# Minibinder design against Ruminococcus acylphosphatase

The target was an acylphosphatase from Ruminococcus.

Target sequence: MLTKRKTIRRAYRFYGRVQAVGFRWQARTAAQHYGATGWVRNEYDDSVSMEIQATADVIDEVIAAIRRGTYIRIDRMEVRELATDPEERGFRVRY

Starting binder: MSALDRFAEKSLRRFRRMLRSGAIDPRDGTIVVFFRQSPDYELAVTLRADPSGRISVERRRIDYADR

Predicted starting complex, target first:
Amino acid sequence: MLTKRKTIRRAYRFYGRVQAVGFRWQARTAAQHYGATGWVRNEYDDSVSMEIQATADVIDEVIAAIRRGTYIRIDRMEVRELATDPEERGFRVRY
Amino acid sequence: MSALDRFAEKSLRRFRRMLRSGAIDPRDGTIVVFFRQSPDYELAVTLRADPSGRISVERRRIDYADR
Repeated sequence: MLTKRKTIRRAYRFYGRVQAVGFRWQARTAAQHYGATGWVRNEYDDSVSMEIQATADVIDEVIAAIRRGTYIRIDRMEVRELATDPEERGFRVRY
Repeated sequence: MSALDRFAEKSLRRFRRMLRSGAIDPRDGTIVVFFRQSPDYELAVTLRADPSGRISVERRRIDYADR
């Protein structure tokens, strides 16, 4: 059975109370803590976009950490698989 | 078994794992998982938890050219 050690990349879109509530700060902090790479950005429709690259378990831990933010409420997520970028370093906020 | 059914089963396993890890709110968390099937369309599976512990699964095909 495949294990959780394979690095993958995903695009997420988050809907709910996700802007102006520290979402992007939580995402960067958690991603840096767990060693995930990618980026997070506010969208004009009040959603938040994130691309994140790590093992599946790490990605789940990052999202769980974001959910623990005091004012953050994630009502709905959209997710797609992406090709990995083995050269990517760090996790940043985009504008 | 269809490609959509296989994708839905995989998505359900992922969803249950996210519930166990705390990545999704077990009371009414929702995730939509997209899978590009071809240049012309994609498949989507919506998974939603409710407070009873029930998980609903909705399957959908999205044609790019019709929109």

All structures and binding effects here were predicted by computation, and none was measured in an experiment.

## Trial 1: G22L, A23I and V32T

Together, G22L, A23I and V32T were predicted to be very damaging. In the binder's loop, Gly22 had made a backbone hydrogen bond to target Arg67, and Ala23 had rested against target Asp60 and Ile63. Binder Val32 had paired with the target strand at Met77 and Val79. The variant could not be placed reliably. Larger side chains may have crowded the loop, but no change was isolated.

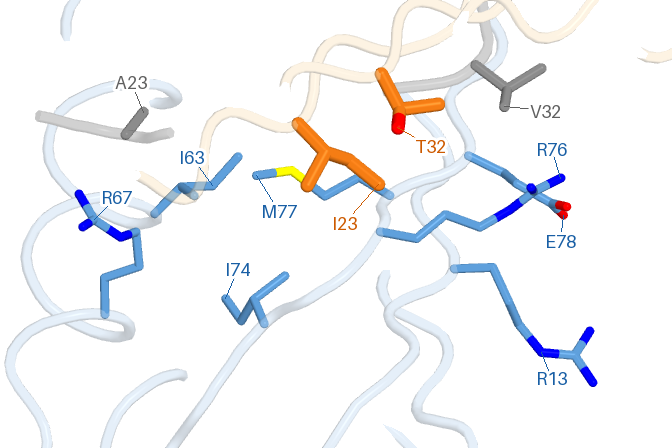
A23I and V32T overlaid on the earlier pose near target Ile63, Arg67 and Met77, with old side chains gray, new ones orange and target residues blue. Only one of the repeated predictions is pictured each time, with dashes for its possible hydrogen bonds; the text counts only contacts that most of the models share.

## Trial 2: E42L

With E42L, predicted affinity decreased sharply. Glu42, on the binder's second strand, had formed a salt bridge with target Arg80. Leucine cannot supply that charge, which may explain why no dependable binding mode emerged.

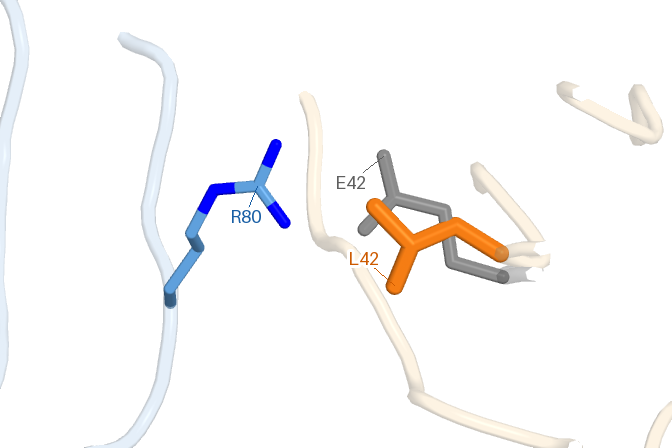
E42L overlaid on the earlier pose beside target Arg80.

## Trial 3: R17W, G22A and V32I

The combination of R17W, G22A and V32I came out far behind in the prediction. Arg17, on the binder's helix, had only grazed the target around Asp57 and Asp60, while Gly22 and Val32 had made backbone hydrogen bonds. All three positions gained bulk, but the model's placement was too uncertain to single out a cause.

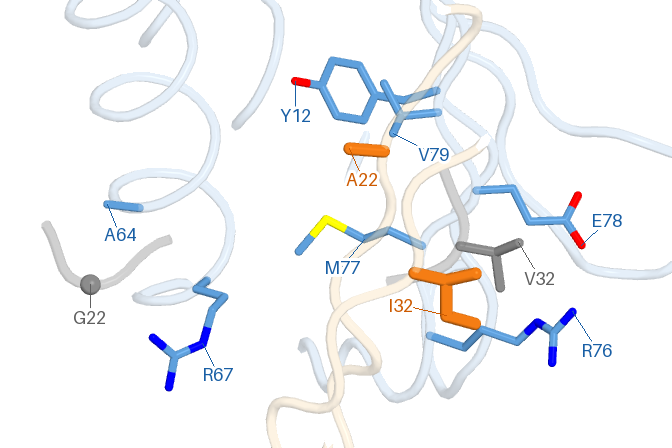
V32I and G22A overlaid on the earlier pose near target Arg67, Met77 and Val79.

## Trial 4: D25G, V32Y and E42I

D25G, V32Y and E42I were predicted to be tolerated, with no clear gain. The binder adopted a different pose. Its Tyr32 lay against target Glu78 without valine's backbone pairing, Gly25 lost a faint contact with target Arg67, and Ile42 brushed Arg67 instead of bridging to Arg80. Glu42 therefore seemed dispensable in this other arrangement. The starting binder remained the best design so far.

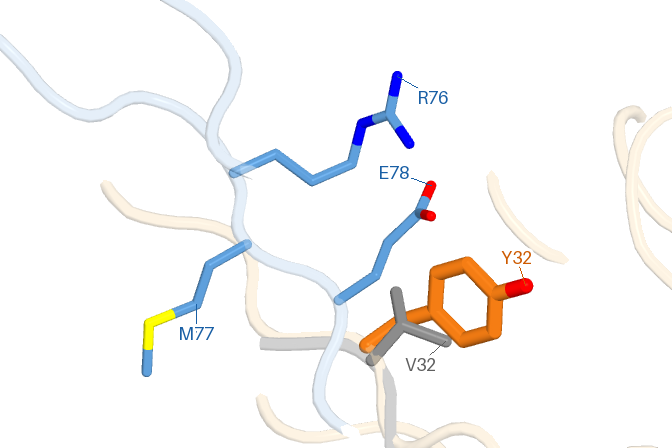
V32Y with target Arg76, Met77 and Glu78.

## Trial 5: V33P

The V33P variant was predicted to bind much worse. Val33, in the binder's first strand, had leaned on target Val79, and its replacement left no trustworthy pose. Proline lacks a backbone NH and fits poorly within a sheet, so it probably distorted the pairing strand.

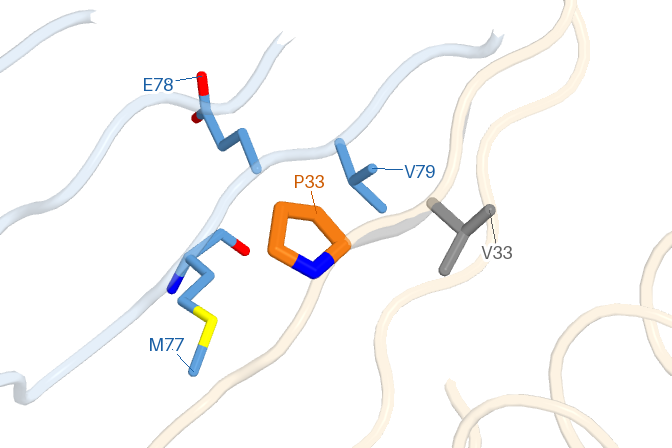
V33P overlaid on the earlier pose beside target Met77, Glu78 and Val79.

## Trial 6: R17W

On its own, R17W was expected to reduce affinity greatly. Unlike the loosely engaged arginine, tryptophan pressed against target Asp60 and hydrogen-bonded to it, and binder Thr30 gained a backbone bond to target Asp75. However, the binder lost Gly22's bond to target Arg67 and Val33's contact with target Val79. The large ring may have displaced more useful interactions, while also removing a positive charge near an acidic patch.

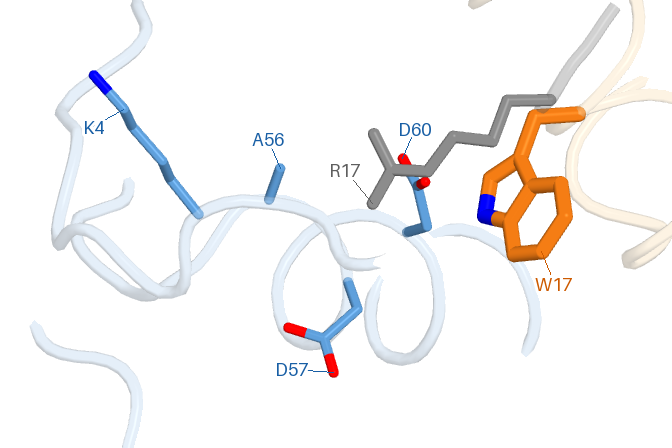
R17W with target Lys4, Ala56, Asp57 and Asp60.

## Trial 7: S21N, A23R and D25Y

Predicted affinity stayed about level with S21N, A23R and D25Y, which were not kept. In a shifted pose, binder Arg23 formed a salt bridge with target Glu61 but approached the like-charged Arg68. Binder Tyr25 settled against target Met77 as Met18 left it, and Asn21 lost serine's light contacts. Binder Arg14 traded target Glu81 for Asp57 and Asp60. Gains and losses apparently cancelled.

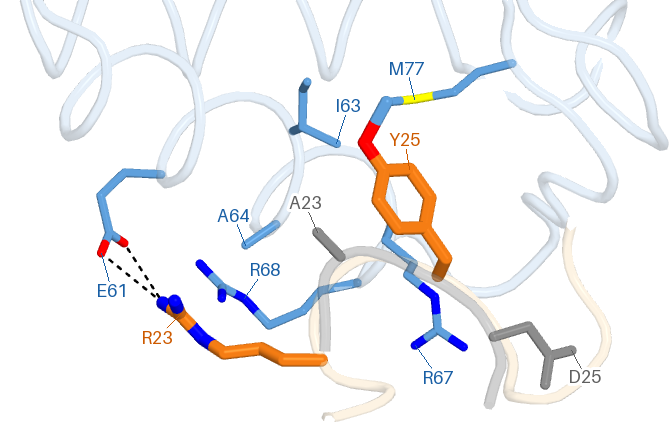
A23R and D25Y near target Glu61, Arg67, Arg68 and Met77, with the old binder overlaid on the new pose.

## Trial 8: R17Y, G22V and D28H

R17Y, G22V and D28H were jointly predicted to be severely damaging. Binder Arg17 and the loop residue Asp28 had been marginal contacts, the latter with target Asp75, and the variant had no credible placement. An aromatic ring at 17 or the loss of glycine's flexibility at 22 could have contributed.

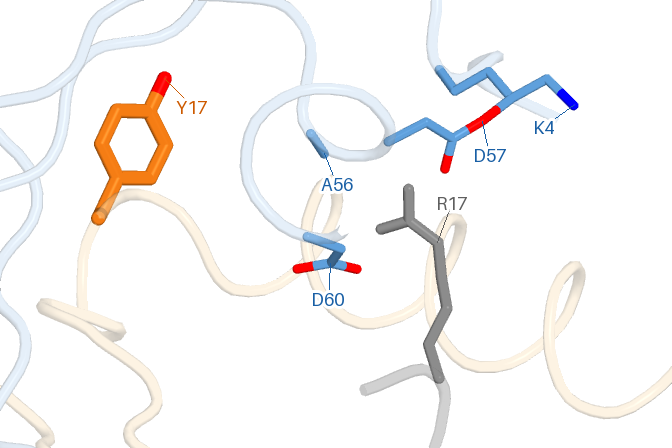
R17Y overlaid on the earlier pose near target Ala56, Asp57 and Asp60.

## Trial 9: I31L

I31L came out ahead in the prediction and became the best design so far. Like isoleucine, leucine in the binder's first strand nestled against target Met77 and Val79. Binder Thr30 gained a backbone hydrogen bond to target Asp75, and binder Arg14 stopped pressing against target Arg10. Leucine's different branching may have let the strands pair further.

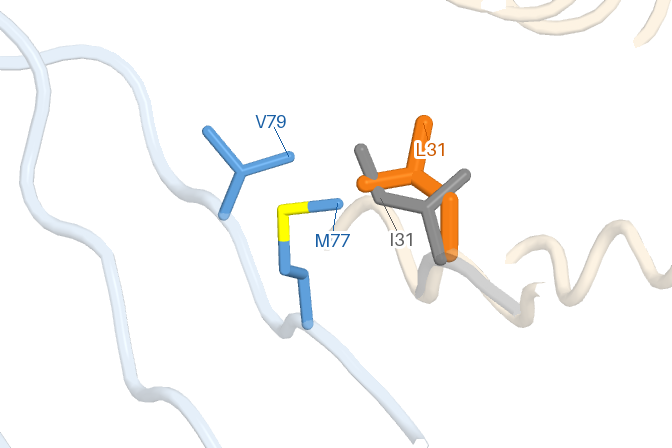
I31L with target Met77 and Val79.

## Trial 10: A23V

Predicted affinity decreased with A23V. Valine kept alanine's contact with target Ile63, and binder Ile24 reached target Asp75. But the binder lost Asp25's salt bridge to target Arg67 and Val33's contact with target Val79. The branched side chain may have nudged the loop out of position.

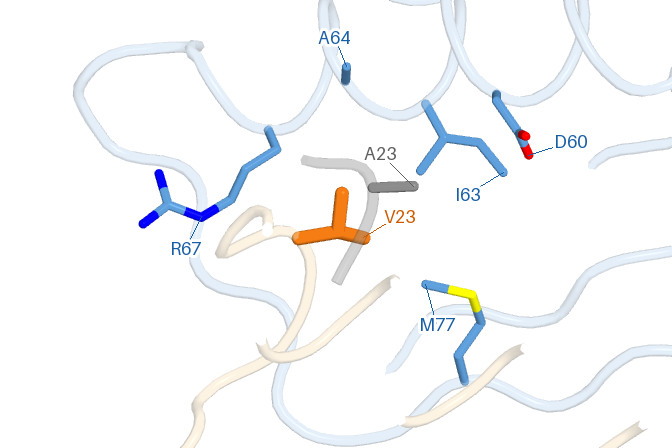
A23V with target Asp60, Ile63 and Arg67.

## Trial 11: R14E

R14E was predicted to be advantageous and joined Leu31 in the best design so far. On the binder's helix, Arg14 had bridged to target Glu81 but sat close to the positive target Arg10. Glutamate formed a salt bridge with Arg10 instead. Turning repulsion into attraction probably outweighed the lost pairing.

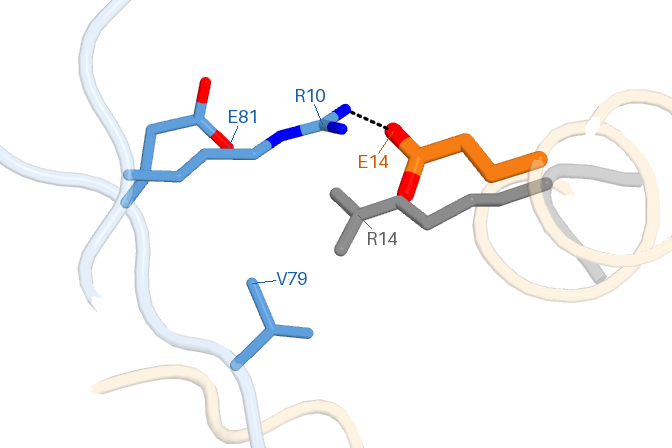
R14E with target Arg10, Val79 and Glu81.

## Trial 12: A23V

With Glu14 now present, A23V was predicted to bind far worse. Valine touched target Ile63 but lost alanine's contact with target Asp60. The salt bridges from binder Glu14 to target Arg10 and from binder Asp25 to target Arg67 disappeared, and binder Arg48 approached target Arg76. Again, extra bulk here appeared to unsettle the wider interface.

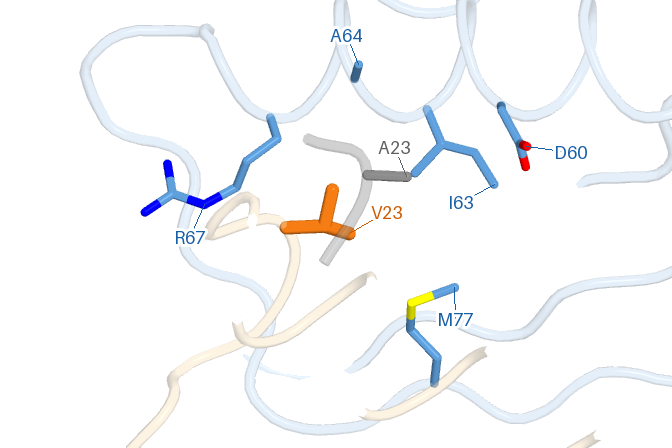
A23V with target Asp60, Ile63, Ala64 and Arg67.

## Trial 13: S21R, L31I and S38L

S21R, L31I and S38L together were expected to enhance affinity, giving a new best design so far. Binder Ser21 had only skimmed the target helix, whereas arginine lay along Asp57 and Asp60 and formed salt bridges with Asp57 and Glu61. The restored binder Ile31 made backbone bonds to target Asp75 and Met77, while binder Thr30 moved to target Ile74, shifting the strand pairing. Binder Asp28 gained a bridge to target Arg67. Position 38 made no lasting contact before or after. Arg21's fit to the acidic patch was a plausible contributor, though it was never tested alone.

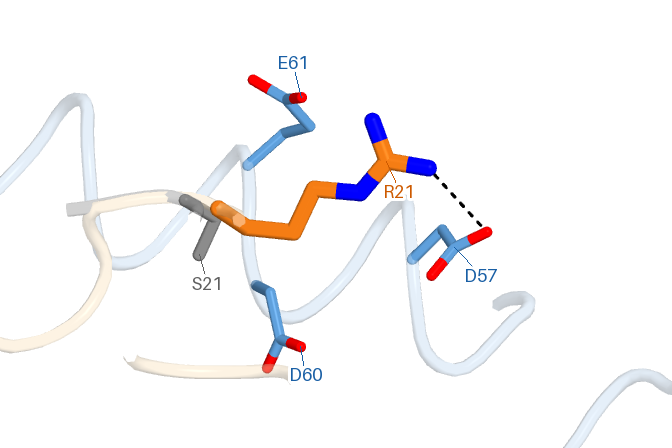
S21R with target Asp57, Asp60 and Glu61.

## Trial 14: K10N, I24S and D25Y

K10N, I24S and D25Y came out behind in the prediction. Binder Asn10 lost lysine's salt bridge to target Glu81, and Ser24 lost a slight contact with target Met77. Binder Tyr25 lay against target Arg67 and Met77 but gave up aspartate's bridge to Arg67. Binder Met18 and Gly22 also lost their contacts. New interactions, including binder Arg17 with target Asp60, apparently did not compensate.

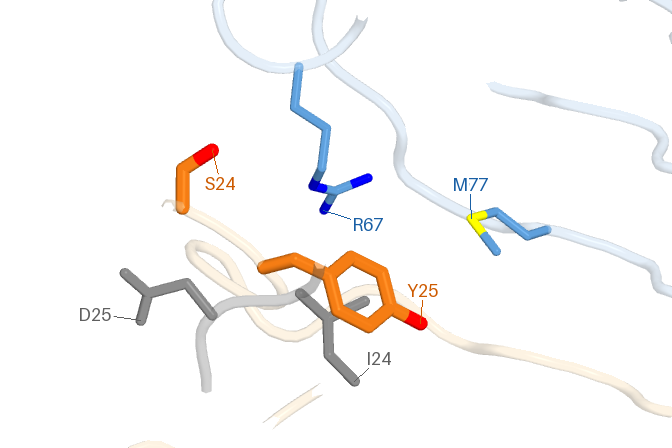
I24S and D25Y near target Arg67 and Met77, with the old binder overlaid on the new pose.

## Trial 15: A23E, V33A and F34L

A design with A23E, V33A and F34L was predicted to bind worse. In its altered pose, binder Glu23 lacked alanine's contacts with target Asp60 and Ile63. Binder Ala33 kept backbone pairing with target Met77 but not Val79, and Leu34 met target Arg76 rather than Val79. Charge repulsion near Asp60 or the smaller strand side chains could have been responsible.

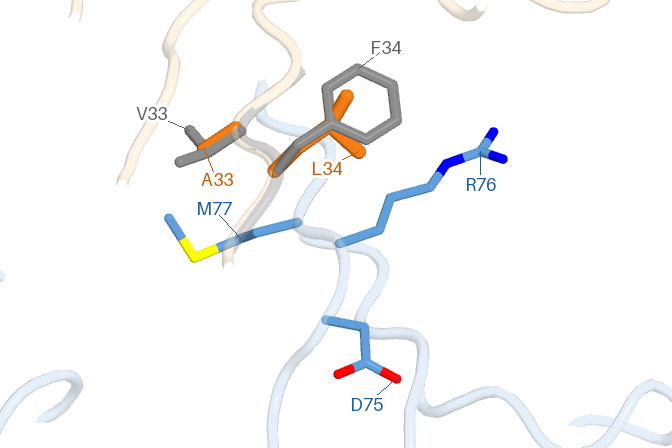
V33A and F34L near target Asp75, Arg76 and Met77, with the old binder overlaid on the new pose.

## Trial 16: V32R

V32R caused a large decrease in predicted affinity. Arginine retained valine's contact with target Met77 but brought a positive charge near target Arg67. Binder Gly22 and Asp25 lost their bonds to Arg67, and Met18 left Met77. Repulsion and crowding probably outweighed the new bonds made by binder Arg17 and Thr30.

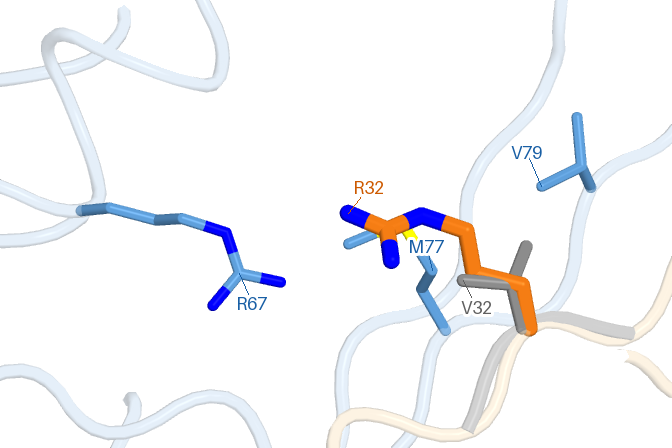
V32R with target Arg67, Met77 and Val79.

## The resulting design

The best design overall came from trial 13. It carried R14E, S21R and S38L, with position 31 back to isoleucine. Its interface was modelled confidently, and it was predicted to bind far better than the starting binder.

Final sequence: MSALDRFAEKSLREFRRMLRRGAIDPRDGTIVVFFRQLPDYELAVTLRADPSGRISVERRRIDYADR

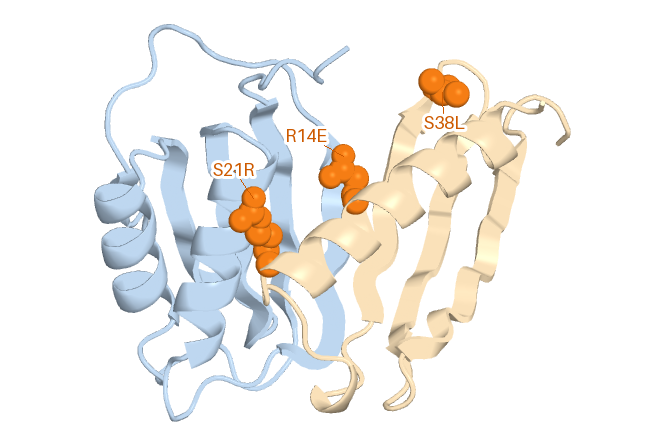
The final complex, with the target pale blue, the binder pale orange and side chains differing from the start as orange spheres.

## What the predictions favored

The predictions favored a binder strand paired with the target's Asp75 to Val79 segment. Binder Ile31, Val33 and Phe35 supplied the backbone bonds, while hydrophobic Met18, Val32 and Phe34 covered target Met77 and Val79. Proline at 33 and arginine at 32 were strongly disfavored.

Around that core, complementary charges were preferred. Binder Glu14 faced target Arg10, Lys10 faced Glu81, and Glu42 faced Arg80. Binder Arg17 and Arg21 met the target's acidic patch of Asp57, Asp60 and Glu61, where tryptophan at 17 fared poorly despite its new contacts.

In the binder's loop, the favored pattern was small residues at 22 and 23, with aspartates at 25 and 28 to engage target Arg67. Valine at 23 lowered predicted affinity in both backgrounds. Every design lacking Gly22 also fell far behind, although that position was never changed alone.